# A nanobody against a GHKL domain

Our target is a GHKL domain-containing protein from Bacteroidota, possibly just one domain of it: MEMLHLKSQVNPHFFFNTLNNLYGLVEKDPKEAQSLILKLSDLMRYSIYEGQNEWVSLESEIDYLRNFVELHKNRYHKKVDVKFDTTINAEGYRIMPLLLILLVENAFKHGVEKLRDNAFVKMELIADDGHISFSIINNYDKEEEETNEPGGIGISNLKRRLEIGYKKKHDLHISKDDETFTAQLTLHKV

Our starting nanobody is: QVQLAESGGGLVQPGGSLRLSCSASGGILGVFLVGWYRQAPGKQRELVASIKMIFEGKTNYADSVKGRFTISRDNVEKRVYLEMNNLKPEDTAVYYCNAKRGKDEYWGQGTQVTVSS

This is the structural model for those sequences.
């Protein structure tokens, strides 16, 4: 039985836009383009192979997120302030793969991509006592606000996956004020 | 399940100070907001101060306590405090700690603060 995770875990718009960015960079900065090709290859390999697993190491998922962020930062002609702090108190944490990326994609799509300048994304991951908490905050342009619910399709996909892999073992908080969008996902010990 | 316990209440004269403490059994990981509420006899429970538990911990205060009360958190001791200064008789109430995690809300049993000469 083929899982639908690969289709839902791979964002074709991101990969297509990254390839277009690479096309533009080949003449301007070929060493940067080579670096981005390797990062994109690593992301695709992770999505295709590790994304098929029920569980992956937390460290591998964090590495995936950091590579994704680097590729996103290189797409923009504007400065984007991105911070990603992690505090992990023990070895051996496991996580459903390609779960946190849905929150990260949301922050870039609805915040960073729609802001002219001063875009920021802060991320904080804390793993303690068998629990994992991931928090993300981004600014957004209130005048570019969509009519759809906050988070859109990405948040709906996240909630569906949480009901599969973390039924009754998760908390998700989403809030929005005049200038920022905040999400916190806590995954409890299974 | 988060179980909250308040401490630090008591009797104090007008102009005095008290420090309330809120602790949680089962830890506070995943709690995104902690608030102090108060309820005087015959009145509705009202928010006094709140602090976000993520990132820099932004705070919010009711107008009636701004400049006199300070909410803070101690990540090492995993406690949230309410420093109450220049107390007035109208601050007399039962003070409750409130924690929000996901869509759930947890309340403590309350601690009595009485400001009277």
């Amino acid at each position: 039985m083929e899982m639908l995770h690969l289709k839902s875990q791979v964002n074709p718009h991101f990969f297509f836009n990254t390839l277009n960015n690479l096309y533009g960079l080949v003449e301007k900065d070929p060493k940067e383009a080579q670096s981005l090709i390797l990062k994109l290859s690593d992301l695709m390999r992770y999505s295709i192979y590790e994304g098929q697993n029920e569980w992956v190491s937390l460290e591998s998922e964090i590495d995936y997120l950091r590579n994704f962020v680097e590729l996103h930062k290189n797409r923009y002609h504007k400065k984007v302030d991105v911070k990603f702090d992690t505090t992990i108190n023990a070895e051996g944490y496991r996580i459903m793969p390609l779960l946190l990326i849905l929150l990260v994609e949301n922050a870039f799509k609805h915040g960073v991509e729609k802001l002219r300048d001063n875009a920021f994304v802060k991320m904080e991951l804390i793993a303690d006592d068998g629990h994992i908490s991931f928090s993300i905050i981004n600014n957004y342009d209130k005048e570019e606000e969509e009519t759809n619910e906050p988070g859109g399709i990405g948040i709906s996909n996240l909630k569906r996956r949480l009901e599969i892999g973390y039924k009754k073992k998760h908390d998700l908080h989403i809030s929005k004020d005049d200038e920022t969008f905040t999400a916190q996902l806590t995954l409890h010990k299974v | 399940q988060v179980q909250l316990a308040e401490s630090g209440g008591g009797l104090v004269q007008p102009g005095g100070s008290l420090r309330l403490s809120c602790s949680a059994s089962g830890g506070i990981l995943g709690v995104f907001l902690v608030g102090w509420y108060r309820q005087a006899p015959g009145k509705q429970r009202e928010l006094v101060a709140s602090i976000k538990m993520i990132f820099e911990g932004k705070t919010n205060y009711a107008d009636s306590v701004k400049g006199r009360f300070t909410i803070s958190r101690d990540n090492v001791e995993k406690r949230v405090y309410l420093e109450m200064n220049n107390l007035k008789p109208e601050d007399t109430a039962v003070y409750y700690c409130n924690a929000k995690r996901g869509k759930d809300e947890y309340w403590g049993q309350g601690t009595q603060v009485t400001v009277s000469s």

The site is a stretch of β-strands running from the target's Lys122 to Thr186. Numbering is sequential along each chain, with no antibody scheme; every residue we discuss above 120 is the target's, and the rest are the binder's. All the structures and changes in binding are computed, not measured. We compare each variant with the baseline, the best design so far.

## CDR3 beside Asp171

We begin with arginine 101 to threonine. The arginine lies against Asp171 and forms a salt bridge with it. With this mutation, the target is predicted to be held more tightly, and we have a new baseline.

Thr101 only grazes Asp171, but the binder's Asp104 is no longer near that like charge. Leu29 also shifts from Ile126 and Ser133 toward His170, Asp171 and Thr186. Relieved repulsion and this reseating may outweigh the lost salt bridge.

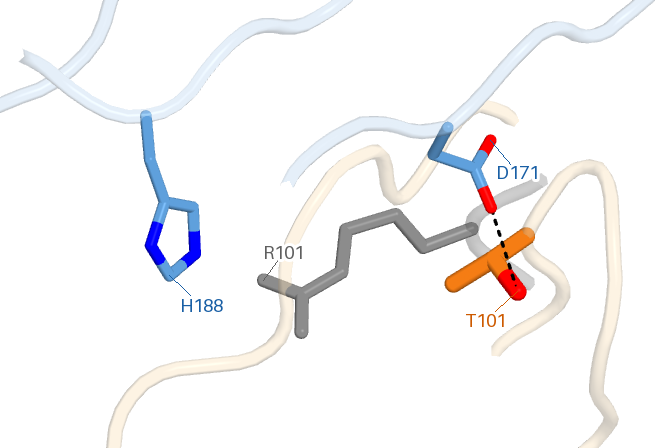
Arginine 101 to threonine, with the old side chain gray, the new one orange, and the target's Asp171 and His188 blue. Each close-up shows one of several predicted models, with close polar atoms joined by dashes; the discussion ignores those that don't recur across predictions.

## CDR1 and CDR2 along the strands

Now take glycine 30 to threonine with phenylalanine 32 to tyrosine. The glycine brushes Asp171, Gln184 and Thr186, and the phenylalanine rests on His173. Our prediction is that the pair binds far worse. The model cannot place it reliably, so we cannot separate the two effects here.

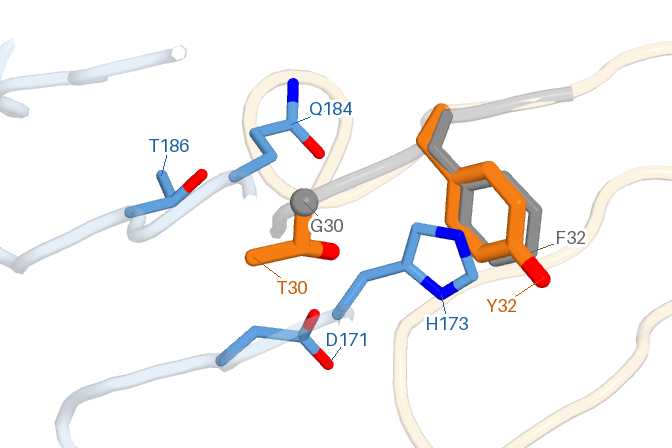
Glycine 30 to threonine and phenylalanine 32 to tyrosine, laid onto the earlier pose, with Asp171, His173, Gln184 and Thr186.

Consider glycine 30 to threonine alone, at that same light contact. Predicted affinity falls far below the baseline, again without a trustworthy pose. Perhaps the loop, in this background, cannot accommodate a branched side chain.

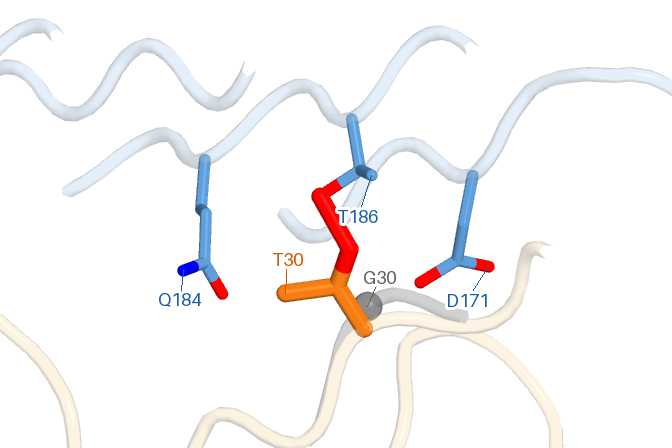
Glycine 30 to threonine, with Asp171, Gln184 and Thr186.

Then comes phenylalanine 32 to tyrosine alone, changing the ring on His173. The modeled complex suggests looser binding. Tyrosine keeps the contact, so the contacts don't explain the decline.

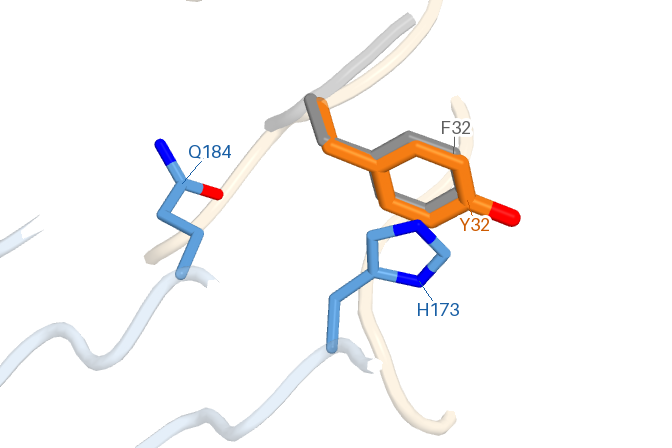
Phenylalanine 32 to tyrosine, with His173 and Gln184.

We also have phenylalanine 32 to histidine, opposite the same His173. Here we expect the target to be held far more weakly. No dependable pose emerges; a smaller, more polar ring may be a poor substitute.

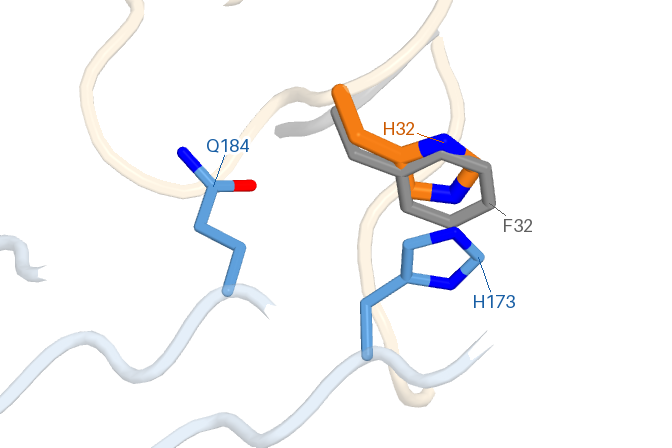
Phenylalanine 32 to histidine, with His173 and Gln184.

Next, valine 31 to glutamine comes with isoleucine 54 to leucine. The valine skims Gln184, while the isoleucine meets Ser135 and Gln184. This variant is predicted to bind far worse. Its placement is uncertain, and either mutation could be responsible.

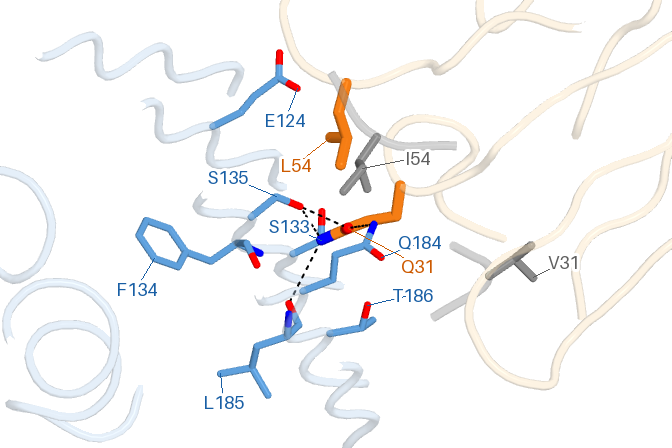
Isoleucine 54 to leucine and valine 31 to glutamine, with target residues including Ser133, Ser135, Gln184 and Thr186.

Now we combine glycine 27 to proline, glycine 30 to threonine, phenylalanine 32 to tyrosine and isoleucine 54 to arginine. Gly27 has no lasting contact, Gly30 brushes Asp171, Gln184 and Thr186, Phe32 meets His173, and Ile54 meets Ser135 and Gln184. Computed affinity improves, and all four mutations enter the baseline.

Pro27 reaches His131, Thr30 settles against Asp171 and Thr186, and Tyr32 stays on His173. Arg54 keeps the isoleucine's partners, adds Ile126 and hydrogen-bonds to Ser133. Leu29 returns to Ile126 and Ser133, and its backbone bonds to Gln184.

Notice that Thr30 and Tyr32 were unfavorable earlier. Proline may shape the loop, or arginine may anchor a pose that accommodates them, but no single mutation can take the credit.

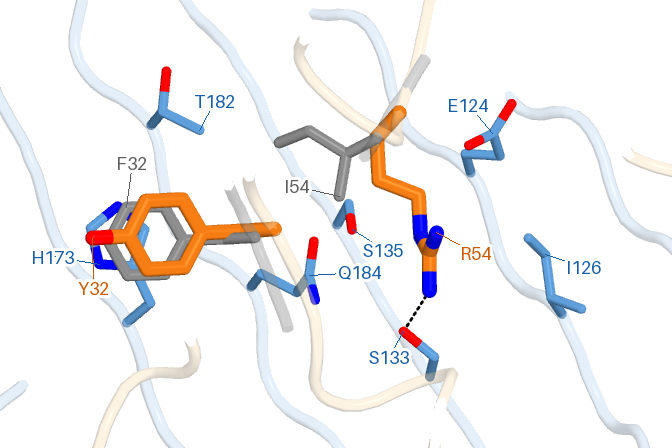
Isoleucine 54 to arginine and phenylalanine 32 to tyrosine, with target residues including Ile126, Ser133, Ser135, His173 and Gln184.

We turn to phenylalanine 55 to leucine. The ring spreads over Lys122, Met123, Glu124, Ser135, Ile136 and Ile137. The model suggests that binding loosens sharply. Leucine keeps most of those partners, but trades packing against Glu124 for a backbone hydrogen bond, and Arg54 loses its bond to Ser133. A broad, flat ring probably covers this patch better.

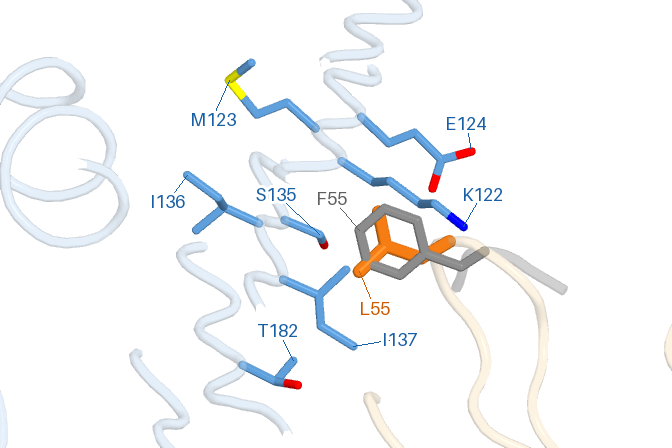
Phenylalanine 55 to leucine, with target residues including Lys122, Met123, Glu124, Ser135, Ile136 and Ile137.

## Across the three loops

Here, leucine 29 to threonine accompanies glycine 102 to serine. Leu29 lies against Ile126, His131 and Ser133, with backbone hydrogen bonds to Gln184 and Thr186; the backbone of Gly102 bonds to Asp171. With both mutations, the predicted hold is far weaker.

Thr29 keeps the backbone bonds but loses the packing. Ser102 bonds to Asp171 and touches His173, while Lys103 loses its backbone bond to Asp171. Either loss could matter.

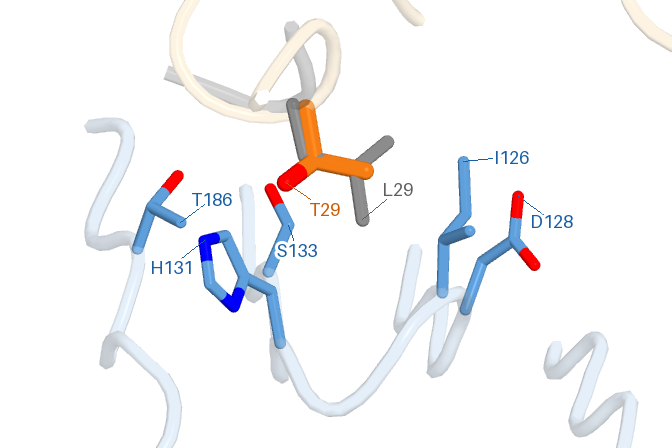
Leucine 29 to threonine, with Ile126, Asp128, His131, Ser133 and Thr186.

Now take glycine 26 to aspartate, tyrosine 32 to phenylalanine, phenylalanine 55 to leucine and lysine 103 to glycine. Gly26 has no regular partner, Tyr32 meets His173, Phe55 covers its patch, and Lys103 bonds to Asp171 and the His170 backbone. We expect far worse binding, and the pose is unresolved. Leu55 was costly alone and may contribute, but we cannot judge the others.

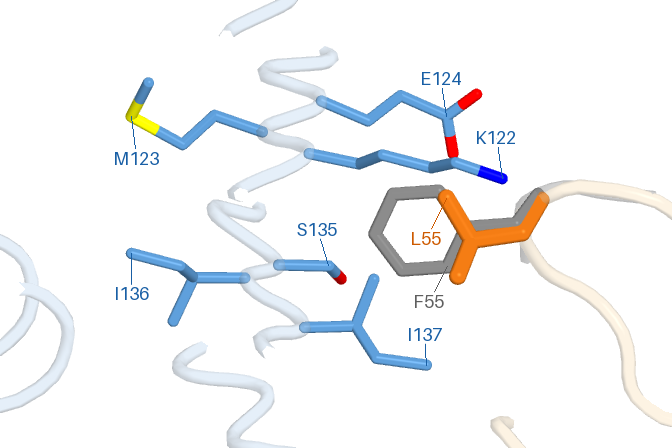
Phenylalanine 55 to leucine, laid onto the earlier pose, with Lys122, Met123, Glu124, Ser135, Ile136 and Ile137.

Next we pair leucine 29 to glutamine with arginine 54 to valine. Both original residues contact Ile126, Ser133 and Gln184. Predicted affinity drops steeply, with no convincing placement. Glutamine is more polar than leucine, and valine cannot make arginine's side-chain hydrogen bond, so both are suspects.

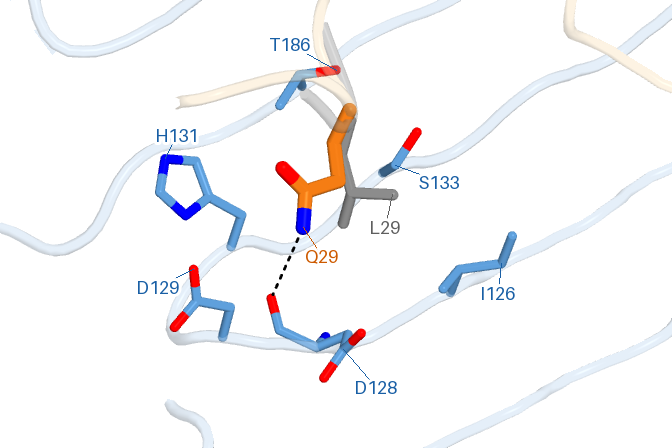
Leucine 29 to glutamine, with Ile126, Asp128, Asp129, His131, Ser133 and Thr186.

Consider valine 31 to isoleucine with lysine 103 to asparagine. Val31 skims Gln184; Lys103 bonds to the His170 backbone and, through its own backbone, to Asp171. The modeled complex suggests tighter binding, and both mutations join the baseline.

Asn103 preserves those bonds, nestles against Asp171 and adds a hydrogen bond to it. The backbones of Thr30 and Ile31 now bond to Gln184. A short amide seems well suited to Asp171, though the gain belongs to the pair.

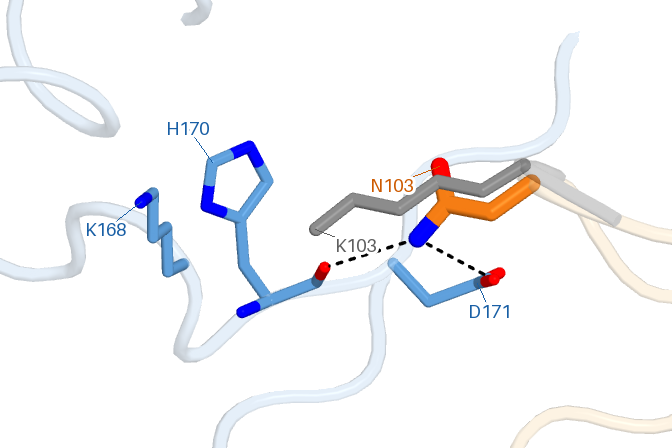
Lysine 103 to asparagine, with Lys168, His170 and Asp171.

On this baseline, we try phenylalanine 55 to leucine with glycine 102 to serine, changing the ring beside Ile137 and the glycine bonded to Asp171. The target is expected to be held far more weakly.

Leu55 gives up Lys122, and Arg54 again loses its bond to Ser133. Ser102 bonds to Asp171 and touches His173, and Thr30 reaches His188, but the bonds from Thr30 to Gln184 and Asn103 to His170 disappear. Both loops may be disturbed.

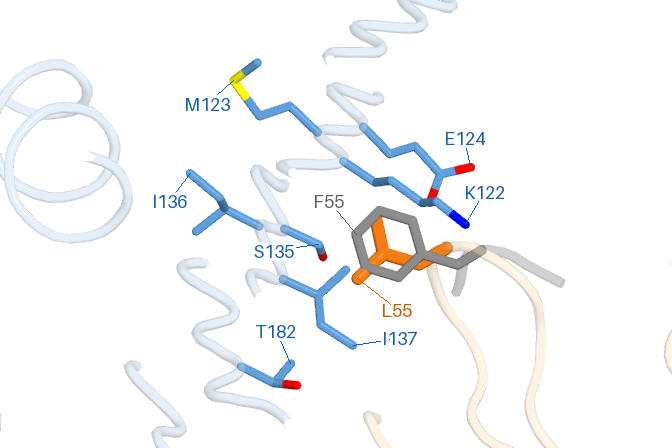
Phenylalanine 55 to leucine, with target residues including Lys122, Met123, Glu124, Ser135, Ile136 and Ile137.

Now take glycine 102 to asparagine alone, where the binder's backbone bonds to Asp171. The prediction is far worse binding.

Asn102 touches and hydrogen-bonds to both Leu172 and His173. Yet Asn103 loses its bond to His170 and its backbone bond to Asp171, while Thr30 trades its Gln184 bond for contact with His188. As with serine, a side chain here seems to displace the neighboring bonds.

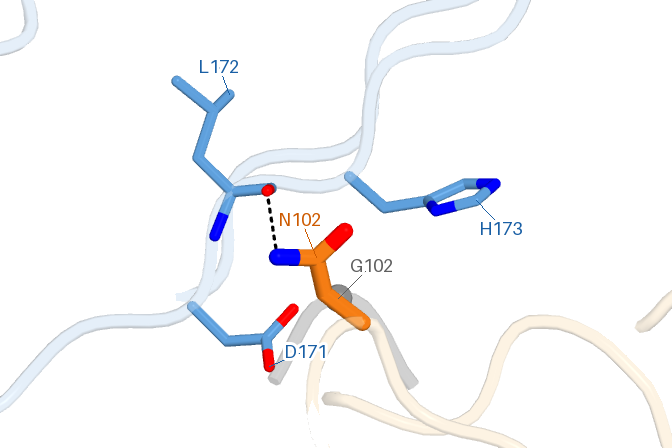
Glycine 102 to asparagine, with Asp171, Leu172 and His173.

We then combine leucine 29 to phenylalanine, arginine 54 to lysine, phenylalanine 55 to methionine and glutamate 56 to isoleucine. Leu29 and Arg54 share Ile126 and Ser133, Phe55 covers its patch, and Glu56 forms a salt bridge with Lys122. Computed affinity declines sharply, and no reliable pose is found. Isoleucine cannot keep that salt bridge, but so much changes that the cause remains open.

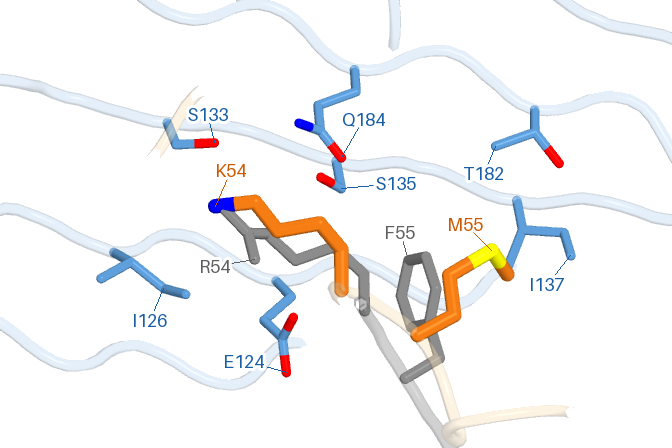
Phenylalanine 55 to methionine and arginine 54 to lysine, laid onto the earlier pose, with target residues including Glu124, Ile126, Ser133, Ser135 and Ile137.

## What this target wants

Our best design carries Pro27, Thr30, Ile31, Tyr32, Arg54, Thr101 and Asn103. It has a confidently modeled interface and is predicted to bind far better than the start: QVQLAESGGGLVQPGGSLRLSCSASGPILTIYLVGWYRQAPGKQRELVASIKMRFEGKTNYADSVKGRFTISRDNVEKRVYLEMNNLKPEDTAVYYCNAKTGNDEYWGQGTQVTVSS

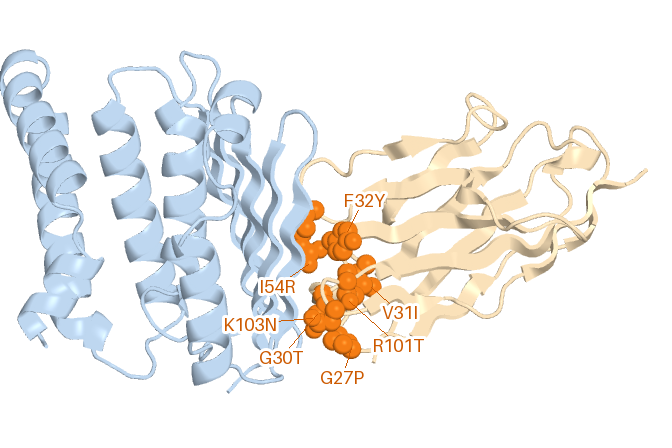
The whole final complex, with the target pale blue, the binder pale orange, and side chains that differ from the start as orange spheres.

In CDR2, the predictions favor phenylalanine at 55, across the patch from Lys122 to Ile137, and a long arginine at 54 that reaches Ile126 and bonds to Ser133. The design also retains salt bridges from Glu56 to Lys122 and Lys78 to Asp128, although neither is tested alone.

In CDR1, they favor hydrophobic leucine at 29 against Ile126 and His131, a large aromatic ring at 32 against His173, and a backbone that bonds to Gln184 and Thr186. Thr30 and Tyr32 are favored only in the company of Pro27 and Arg54.

Beside Asp171, they favor small or neutral residues: threonine at 101, glycine at 102 and, introduced with Ile31, asparagine at 103. They argue against leucine at 55, histidine at 32, a side chain at 102 and, less certainly, polar residues at 29. Above all, avoid gaining a local contact at the expense of the hydrogen bonds around it.